Shaping a minibinder for a Rieske domain

A loop histidine, one of the pair that typically holds the iron-sulfur cluster in this fold, marks the site on the target, a Rieske domain-containing protein from unclassified Elusimicrobiota. The binder is an 88-residue helical miniprotein.

Target sequence: MASKVFVCEADLEDGGMRGVNVEGRWLLISRHRGEYSALDAACAHSGAPLFEGSLDPSGAVTCPLHYARFDCRTGEILSRPPICGDQTVFRIKVSNGKIFWLKDPAGEAEGFRAGIS

Starting binder: MLTQEERDERRKAELRREGAALSERILAIMERYGVTADDLGEQVAANQAEYQREAPGLTIVEWLEGAVRNLEKTLAAAERLARRRERQ

This is the structural model for those sequences.
């Protein structure tokens, strides 16, 4: 049974990003075309805080230090050649103007994504 | 006198420039010598483990400083691989 942890208010504009520390974990919350998504805030390559970078109209997040680009919804590395693997994605739910993290009970807020090779 | 916020922004700009330069060097090695993200994966995983231990107590500037140090380590790993491939 997944637990629901409050993250932040759902008050971003499209193209907005926010870093939120939730129980010691930094999440990157983004809004793109009306949809909120959550990634690990630490860049998969450098560890840099992605909320210090940028989110463009195509939905690509660019790391502040090394120009790695990730899909804000799926975490997929978009840069060519790929400089690193994908960002970890966190499941969220938007309810009554608030964003909640849906943590898995087994393995909790795991750093691995299902099907990672 | 600069405020703390102004000092932080100046430092972040410096770190972004440093990080960009390191990233360009890493990418150049990857392209020239065929070094891949998988080849660098062990170093990247070590960098991420260090981040997870320390990040909860860091300011954003300290976090960026650590990320630049991680790029320095990754560059060193890329350079070692490039030297090996140059001899083959």
């Amino acid at each position: 049974m997944a637990s629901k942890v409050f993250v932040c208010e759902a008050d971003l504009e499209d193209g907005g990003m926010r870093g939120v520390n939730v129980e010691g974990r930094w999440l990157l919350i983004s809004r793109h075309r009306g949809e909120y998504s959550a990634l690990d805030a630490a860049c998969a390559h450098s560890g840099a805080p992605l909320f210090e970078g940028s989110l463009d109209p195509s939905g690509a997040v660019t790391c502040p230090l090394h120009y790695a680009r990730f899909d804000c919804r799926t975490g997929e590395i978009l840069s060519r050649p790929p400089i690193c693997g994908d960002q970890t994605v966190f499941r969220i739910k938007v309810s009554n103007g608030k964003i909640f993290w849906l943590k898995d009970p087994a393995g909790e807020a795991e750093g691995f994504r299902a099907g990672i090779s | 006198m600069l405020t703390q916020e102004e000092r932080d922004e100046r430092r972040k700009a410096e770190l972004r420039r440093e990080g960009a330069a390191l990233s360009e060097r890493i990418l150049a090695i990857m392209e020239r010598y065929g070094v891949t993200a998988d080849d660098l994966g062990e170093q990247v995983a070590a960098n991420q483990a260090e981040y997870q231990r320390e990040a909860p107590g860091l300011t954003i500037v300290e976090w960026l400083e650590g990320a630049v140090r991680n790029l320095e380590k990754t560059l060193a790993a890329a350079e070692r691989l490039a030297r090996r491939r140059e001899r083959q």

Every structure and every effect on binding here comes from computation, not experiment. Each step makes replacements in the parent, the best design so far. Residues belong to the binder unless assigned to the target.

Problem: W63 in helix 3 rests against target W26, A42, P49 and F51 and hydrogen-bonds to the target's G47 backbone. What does W63Y do?

Solution: By the model, the design is far less likely to bind. Tyrosine touches only target G47, A48 and P49, and the hydrogen bond disappears. One ring probably cannot span the surface that tryptophan's two cover. The parent stays.

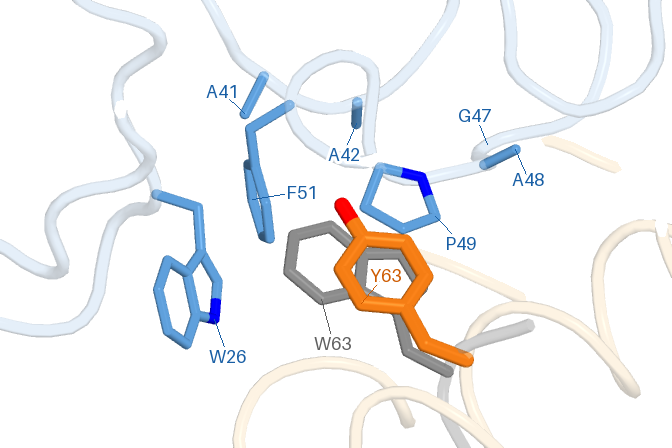
W63Y near target W26, P49 and F51, with the old side chain gray, the new one orange and target residues blue. Here and below, any dashes link polar atoms that lie close in one sampled model; the text counts only contacts that most of the models share.

Problem: R16 in helix 1 forms a salt bridge and a hydrogen bond with target E52. How does R16Q fare?

Solution: The modelled chance of binding is about the same, so the parent stands. Glutamine only grazes the target, suggesting that this salt bridge is dispensable, perhaps because K12 also pairs with target E52.

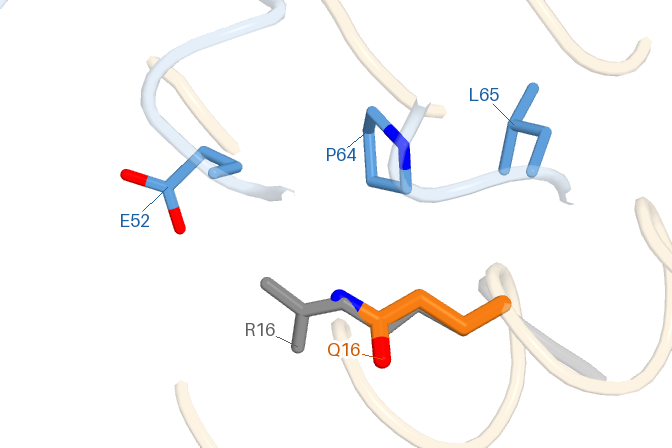
R16Q beside target E52, P64 and L65.

Problem: S23 contacts target L65 and H66, Y51 meets target A42, loop residue P56 skims target G24, and W63 covers the patch around target P49. What follows from S23Q, Y51H, P56N and W63I together?

Solution: Binding becomes less likely in the model, and the set is dropped. Q23 reaches target Y67, H51 hydrogen-bonds to the target's G47 backbone, and N56 meets target G24. I63 keeps only target W26 and P49. Given W63Y, losing tryptophan is a plausible cause, though it is not isolated here.

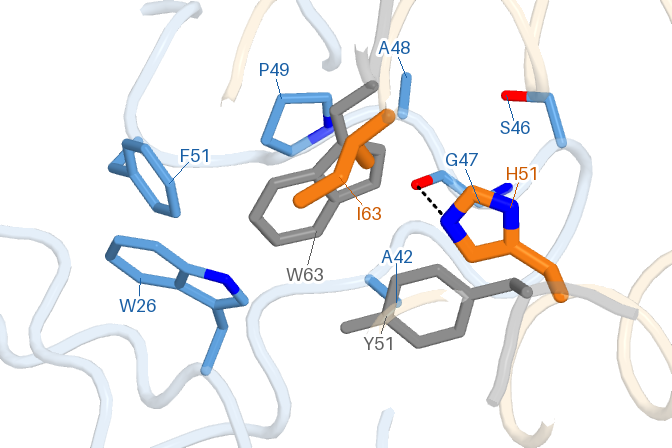
W63I and Y51H near target W26, G47 and P49.

Problem: I60, early in helix 3, lies against target F51 and E52. What happens with I60P?

Solution: The model makes this variant far less likely to bind. Proline leaves target F51 and scarcely reaches target E52, while N70 loses its hydrogen bond to the target's S46 backbone. Lost hydrophobic cover and a constrained backbone may both contribute. I60 remains.

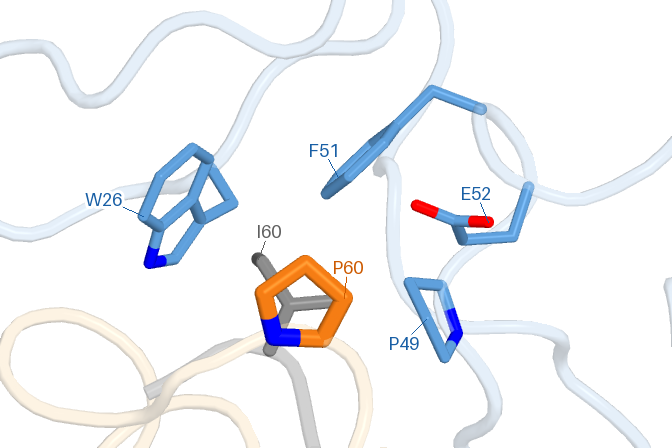
I60P beside target F51 and E52.

Problem: L71 in helix 3 touches target S46, L65 and H66. What is the effect of L71T?

Solution: The design is less likely to bind, by the model, so leucine stays. Threonine only brushes target S46 and L65. It is probably too short to bridge these two target loops.

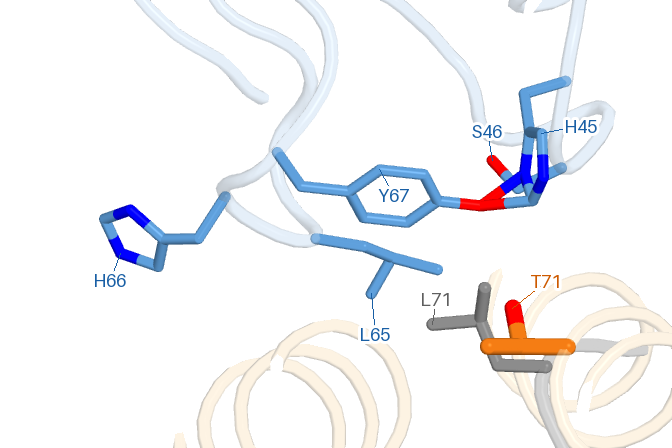
L71T among target S46, L65 and H66.

Problem: Along helix 3, I60 contacts target F51 and E52, L64 target P49 and L65, A67 target S46 and A48, and L71 target S46, L65 and H66. How does the combination I60V, L64N, A67E and L71I do?

Solution: Predicted binding is far less likely, and the parent is kept. No reliable bound arrangement emerges, so the contacts cannot be read. Putting polar and charged groups into a snug, largely nonpolar face may be responsible, but no single replacement can be blamed.

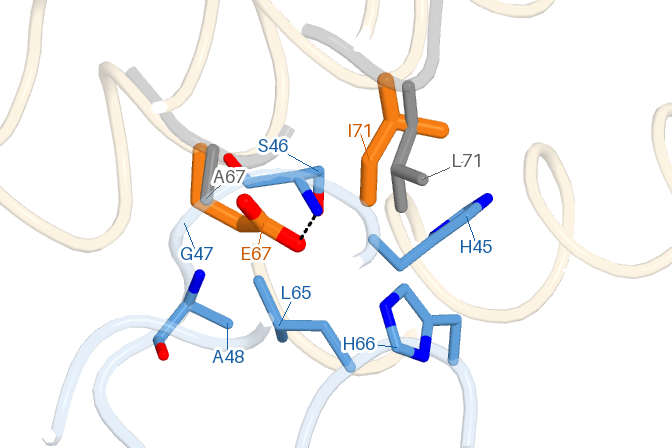
A67E and L71I near target S46, A48 and L65.

Problem: The methyl group of A67 sits against target S46 and A48. What does A67L alone bring?

Solution: It leaves the design far less likely to bind in the model, again without a trustworthy placement on the target. The helix probably passes too close to this loop to admit a larger side chain, which would also fit A67E. Alanine stays.

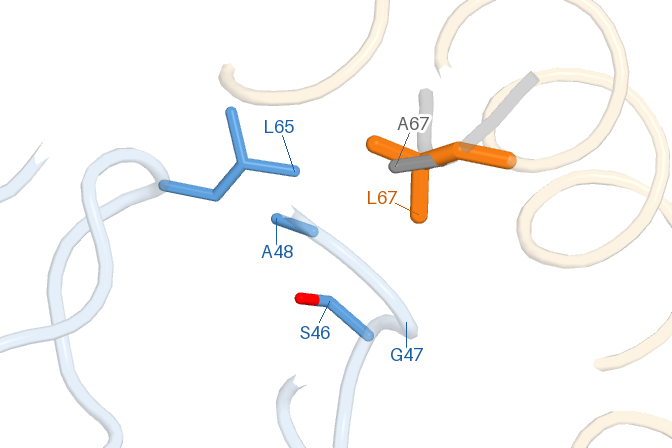
A67L beside target S46, G47 and A48.

Problem: L64 lies between target P49 and L65. What comes of L64A?

Solution: The computed likelihood of binding falls steeply, and the replacement is discarded. Alanine hardly reaches target P49, and S23 loses its hydrogen bond to the target's L65 backbone. Removing leucine probably leaves a gap between two hydrophobic residues.

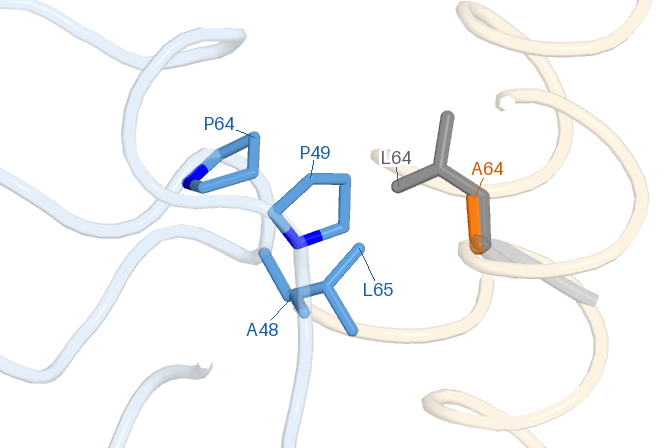
L64A between target P49 and L65.

Problem: L15 in helix 1 only grazes target L65. How does L15F compare?

Solution: By the model, binding is about as likely as before, and the parent stands. Phenylalanine makes the same glancing contact, so this position seems too peripheral for extra bulk to matter.

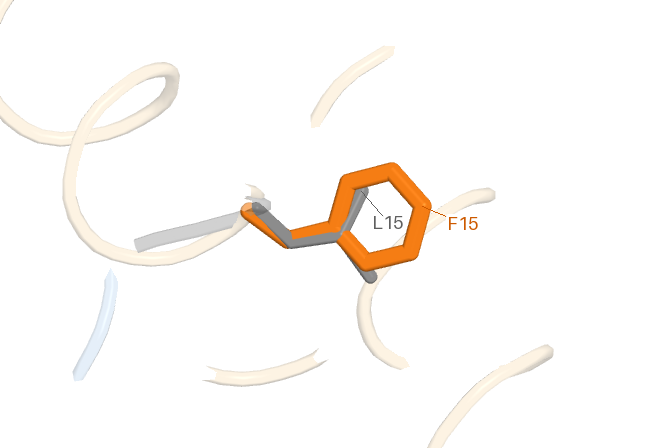
L15F, with no target residue close enough to draw.

Problem: Y51 in helix 2 leans on target A42. What does Y51Q do?

Solution: This design is more likely to bind, by the model, and becomes the parent. Q51 settles against target G47. Nearby, Q48 gains a hydrogen bond to the target's A42 backbone and packs against target C43, while Q52 hydrogen-bonds to target D40. The slimmer side chain may let its polar neighbours seat more closely.

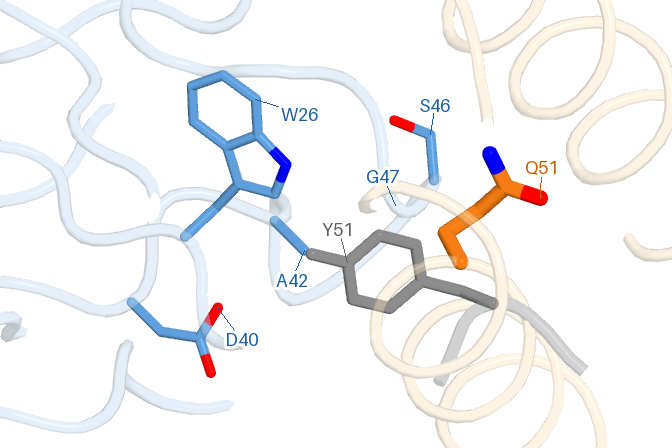
Y51Q near target D40, A42 and G47.

Problem: D38 has no lasting target contact, Q51 touches target G47, Q52 hydrogen-bonds to target D40, and I60 rests on target F51 and E52. What results from D38E, Q51M, Q52N and I60P?

Solution: The model rates binding far less likely, so none is kept. E38 stays clear of the target, and M51 and N52 keep their predecessors' partners, but P60 again loses target F51. Since I60P did similar damage alone, it is the leading suspect.

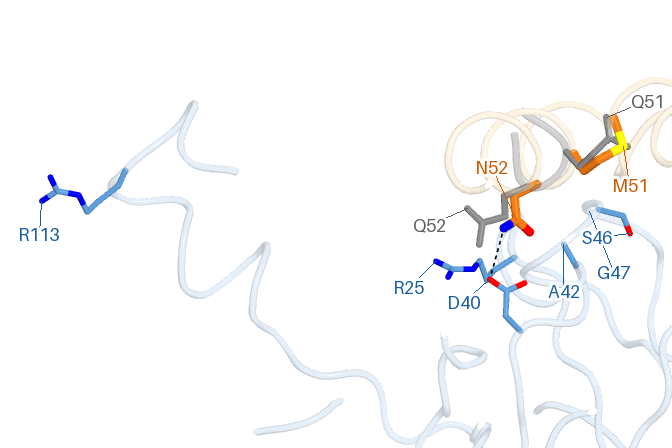
Q52N and Q51M near target D40, A42 and G47.

Problem: V44 in helix 2 touches target H45. What changes with V44L?

Solution: The modelled likelihood of binding barely moves, and valine stays. Leucine keeps target H45 and adds target C84, which A37 now meets too. There is evidently room, but the extra contact brings no clear gain.

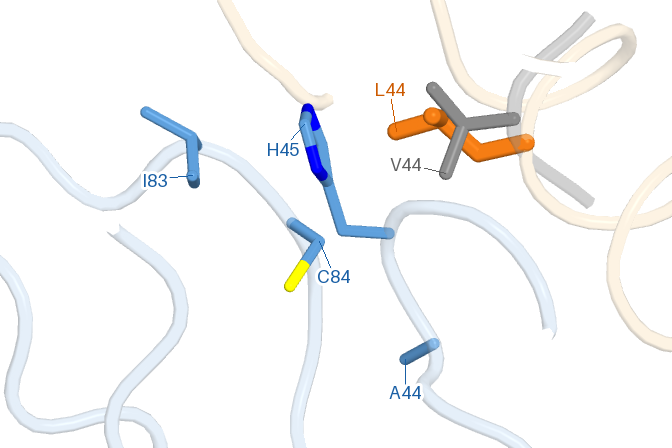
V44L beside target H45 and C84.

Problem: G19 skims target L65, V68 rests on it, L71 spans target S46, L65 and H66, and T74 grazes target H45. How do G19V, V68F, L71N and T74S fare together?

Solution: They make binding far less likely in the model, and the parent is retained. V19 reaches target L65, but F68 hardly does, and A20 loses its backbone hydrogen bond to that residue. N71 hydrogen-bonds to target H66 while giving up its other partners, and S74 has no steady contact. Disturbed packing around target L65 is a possible shared cause.

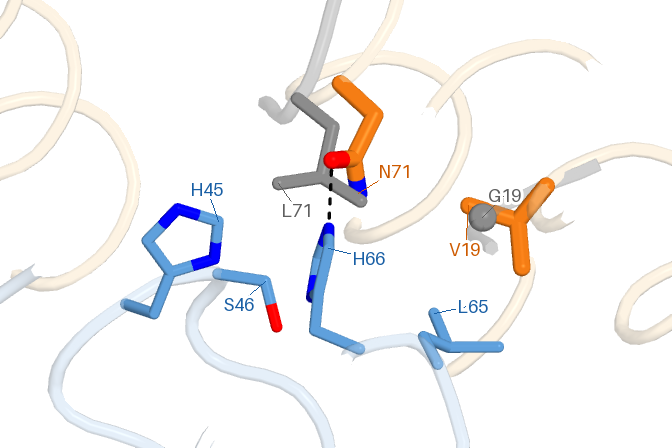
L71N and G19V near target S46, L65 and H66.

Problem: Q48 hydrogen-bonds to the target's A42 backbone and lies along target A42, C43 and A44. What does Q48R offer?

Solution: Binding is about equally likely, by the model, so glutamine remains. Arginine keeps target A44 and forms a salt bridge with target D40, apparently trading one polar interaction for another of similar value.

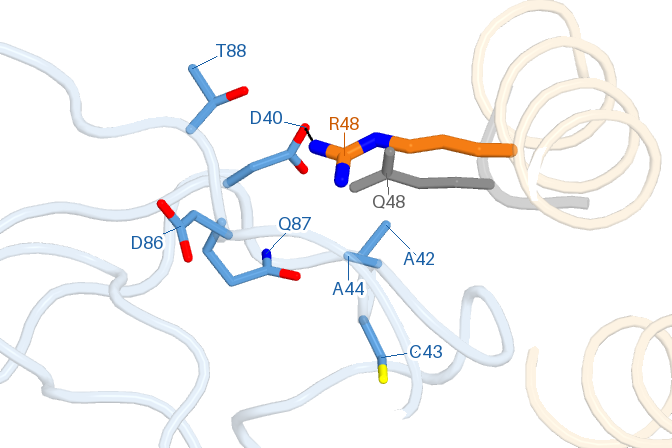
Q48R near target D40, A42 and A44.

Problem: L15, E24 and A55 only brush target L65, Y67 and W26, respectively, while A37 sits on target I83. What do L15I, E24F, A37I and A55K do?

Solution: The variant is far less likely to bind in the model and is set aside. I15 and K55 remain marginal, and F24 has no steady contact. I37 spreads across target P82, I83 and C84, while V44 loses target H45 and Q48 loses target C43 and A44. The bulkier I37 may lever helix 2 away, though it is not tried alone.

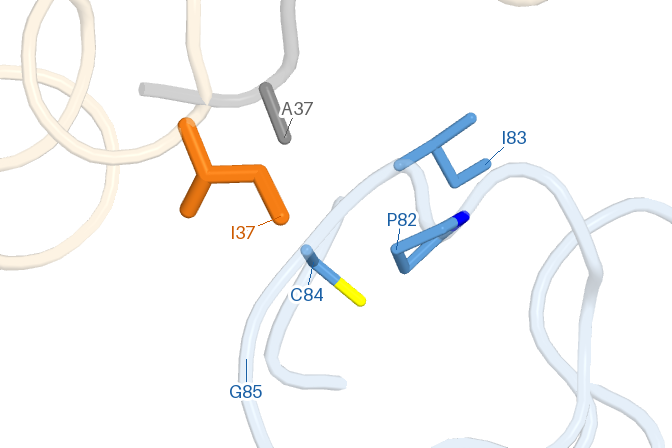
A37I beside target P82, I83 and C84.

Problem: S23 touches target H66, E24 grazes target Y67, V44 meets target H45, and E54 has no lasting target contact. What follows from S23D, E24V, V44L and E54L?

Solution: The model finds this design more likely to bind, and all four pass into the new parent. D23 hydrogen-bonds to target H45 and the target's Y67 backbone, and L44 adds target C84. N47 and N70 pack against target S46, although A20 loses its backbone bond to target L65. V24 and L54 make no steady contact. As V44L was neutral alone, aspartate's hydrogen bonds are an attractive explanation, but the credit cannot be assigned.

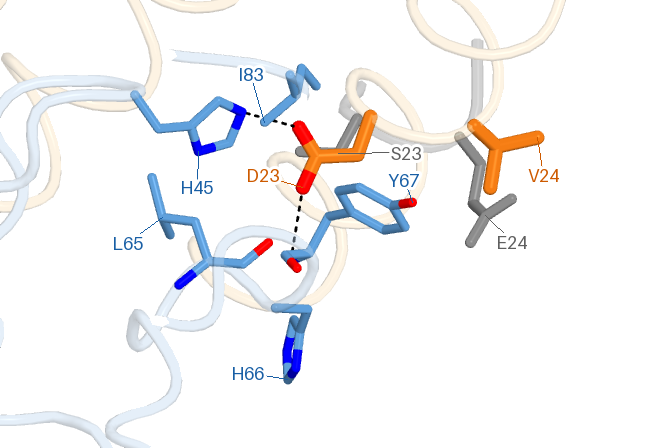
S23D and E24V near target H45, H66 and Y67.

Problem: R16 now pairs with target E52 and lies against target H66. How does R16F do?

Solution: Modelled binding is less likely, so arginine stays. Phenylalanine exchanges both partners for target P64. Because R16Q was tolerated in an earlier parent, the lost charge is an incomplete explanation, and a rigid nonpolar ring may simply suit this polar edge poorly.

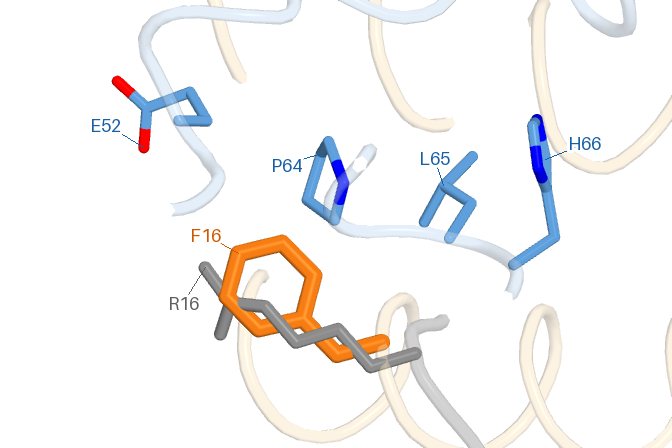
R16F near target E52, P64 and H66.

Problem: Q48 still lines target A42, C43 and A44, with its hydrogen bond to the target's A42 backbone. What is the result of Q48F?

Solution: By the model, the design is less likely to bind, and the parent holds. The ring touches target D40 and A42 but cannot replace the hydrogen bond. D23 also loses its bond to the target's Y67 backbone. Together with Q48R, this suggests that the position needs a polar partner for the target.

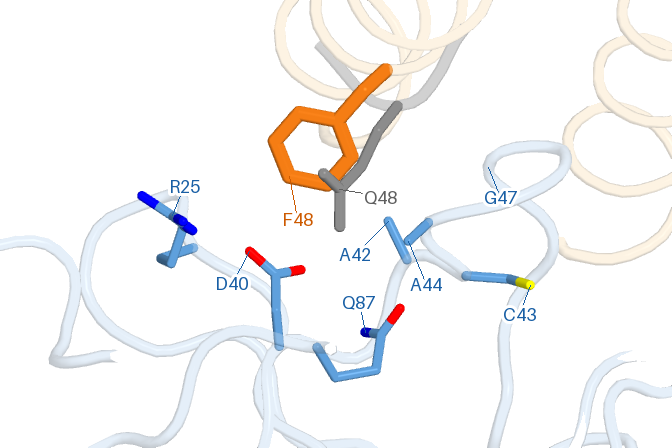
Q48F near target D40, A42 and C43.

The best design overall carries Y51Q, S23D, E24V, V44L and E54L. It is far more likely to bind than the start, by the model, and its interface is predicted with confidence.

Final binder: MLTQEERDERRKAELRREGAALDVRILAIMERYGVTADDLGEQLAANQAEQQRLAPGLTIVEWLEGAVRNLEKTLAAAERLARRRERQ

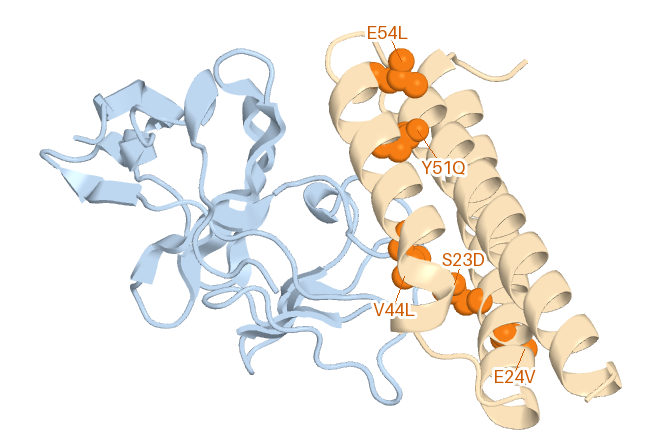
The final complex, with the target pale blue, the binder pale orange and side chains that differ from the start as orange spheres.

The predictions favor a closely fitted hydrophobic face on helix 3. It has tryptophan at 63 over target W26, P49 and F51, isoleucine at 60 against target F51, leucine at 64 beside target P49, and leucine at 71 bridging target S46 and L65. Position 67 needs to stay small, like alanine, where it faces target S46 and A48.

Around that face, the predictions favor polar side chains: glutamine at 51 by target G47, glutamine or arginine at 48 near target A42 and D40, and, with less certainty, aspartate at 23 by target H45 and Y67. Position 44 accepts valine or leucine. The things to avoid are proline at 60, shorter side chains at 63, 64 and 71, bulk at 67, and phenylalanine at 16 or 48.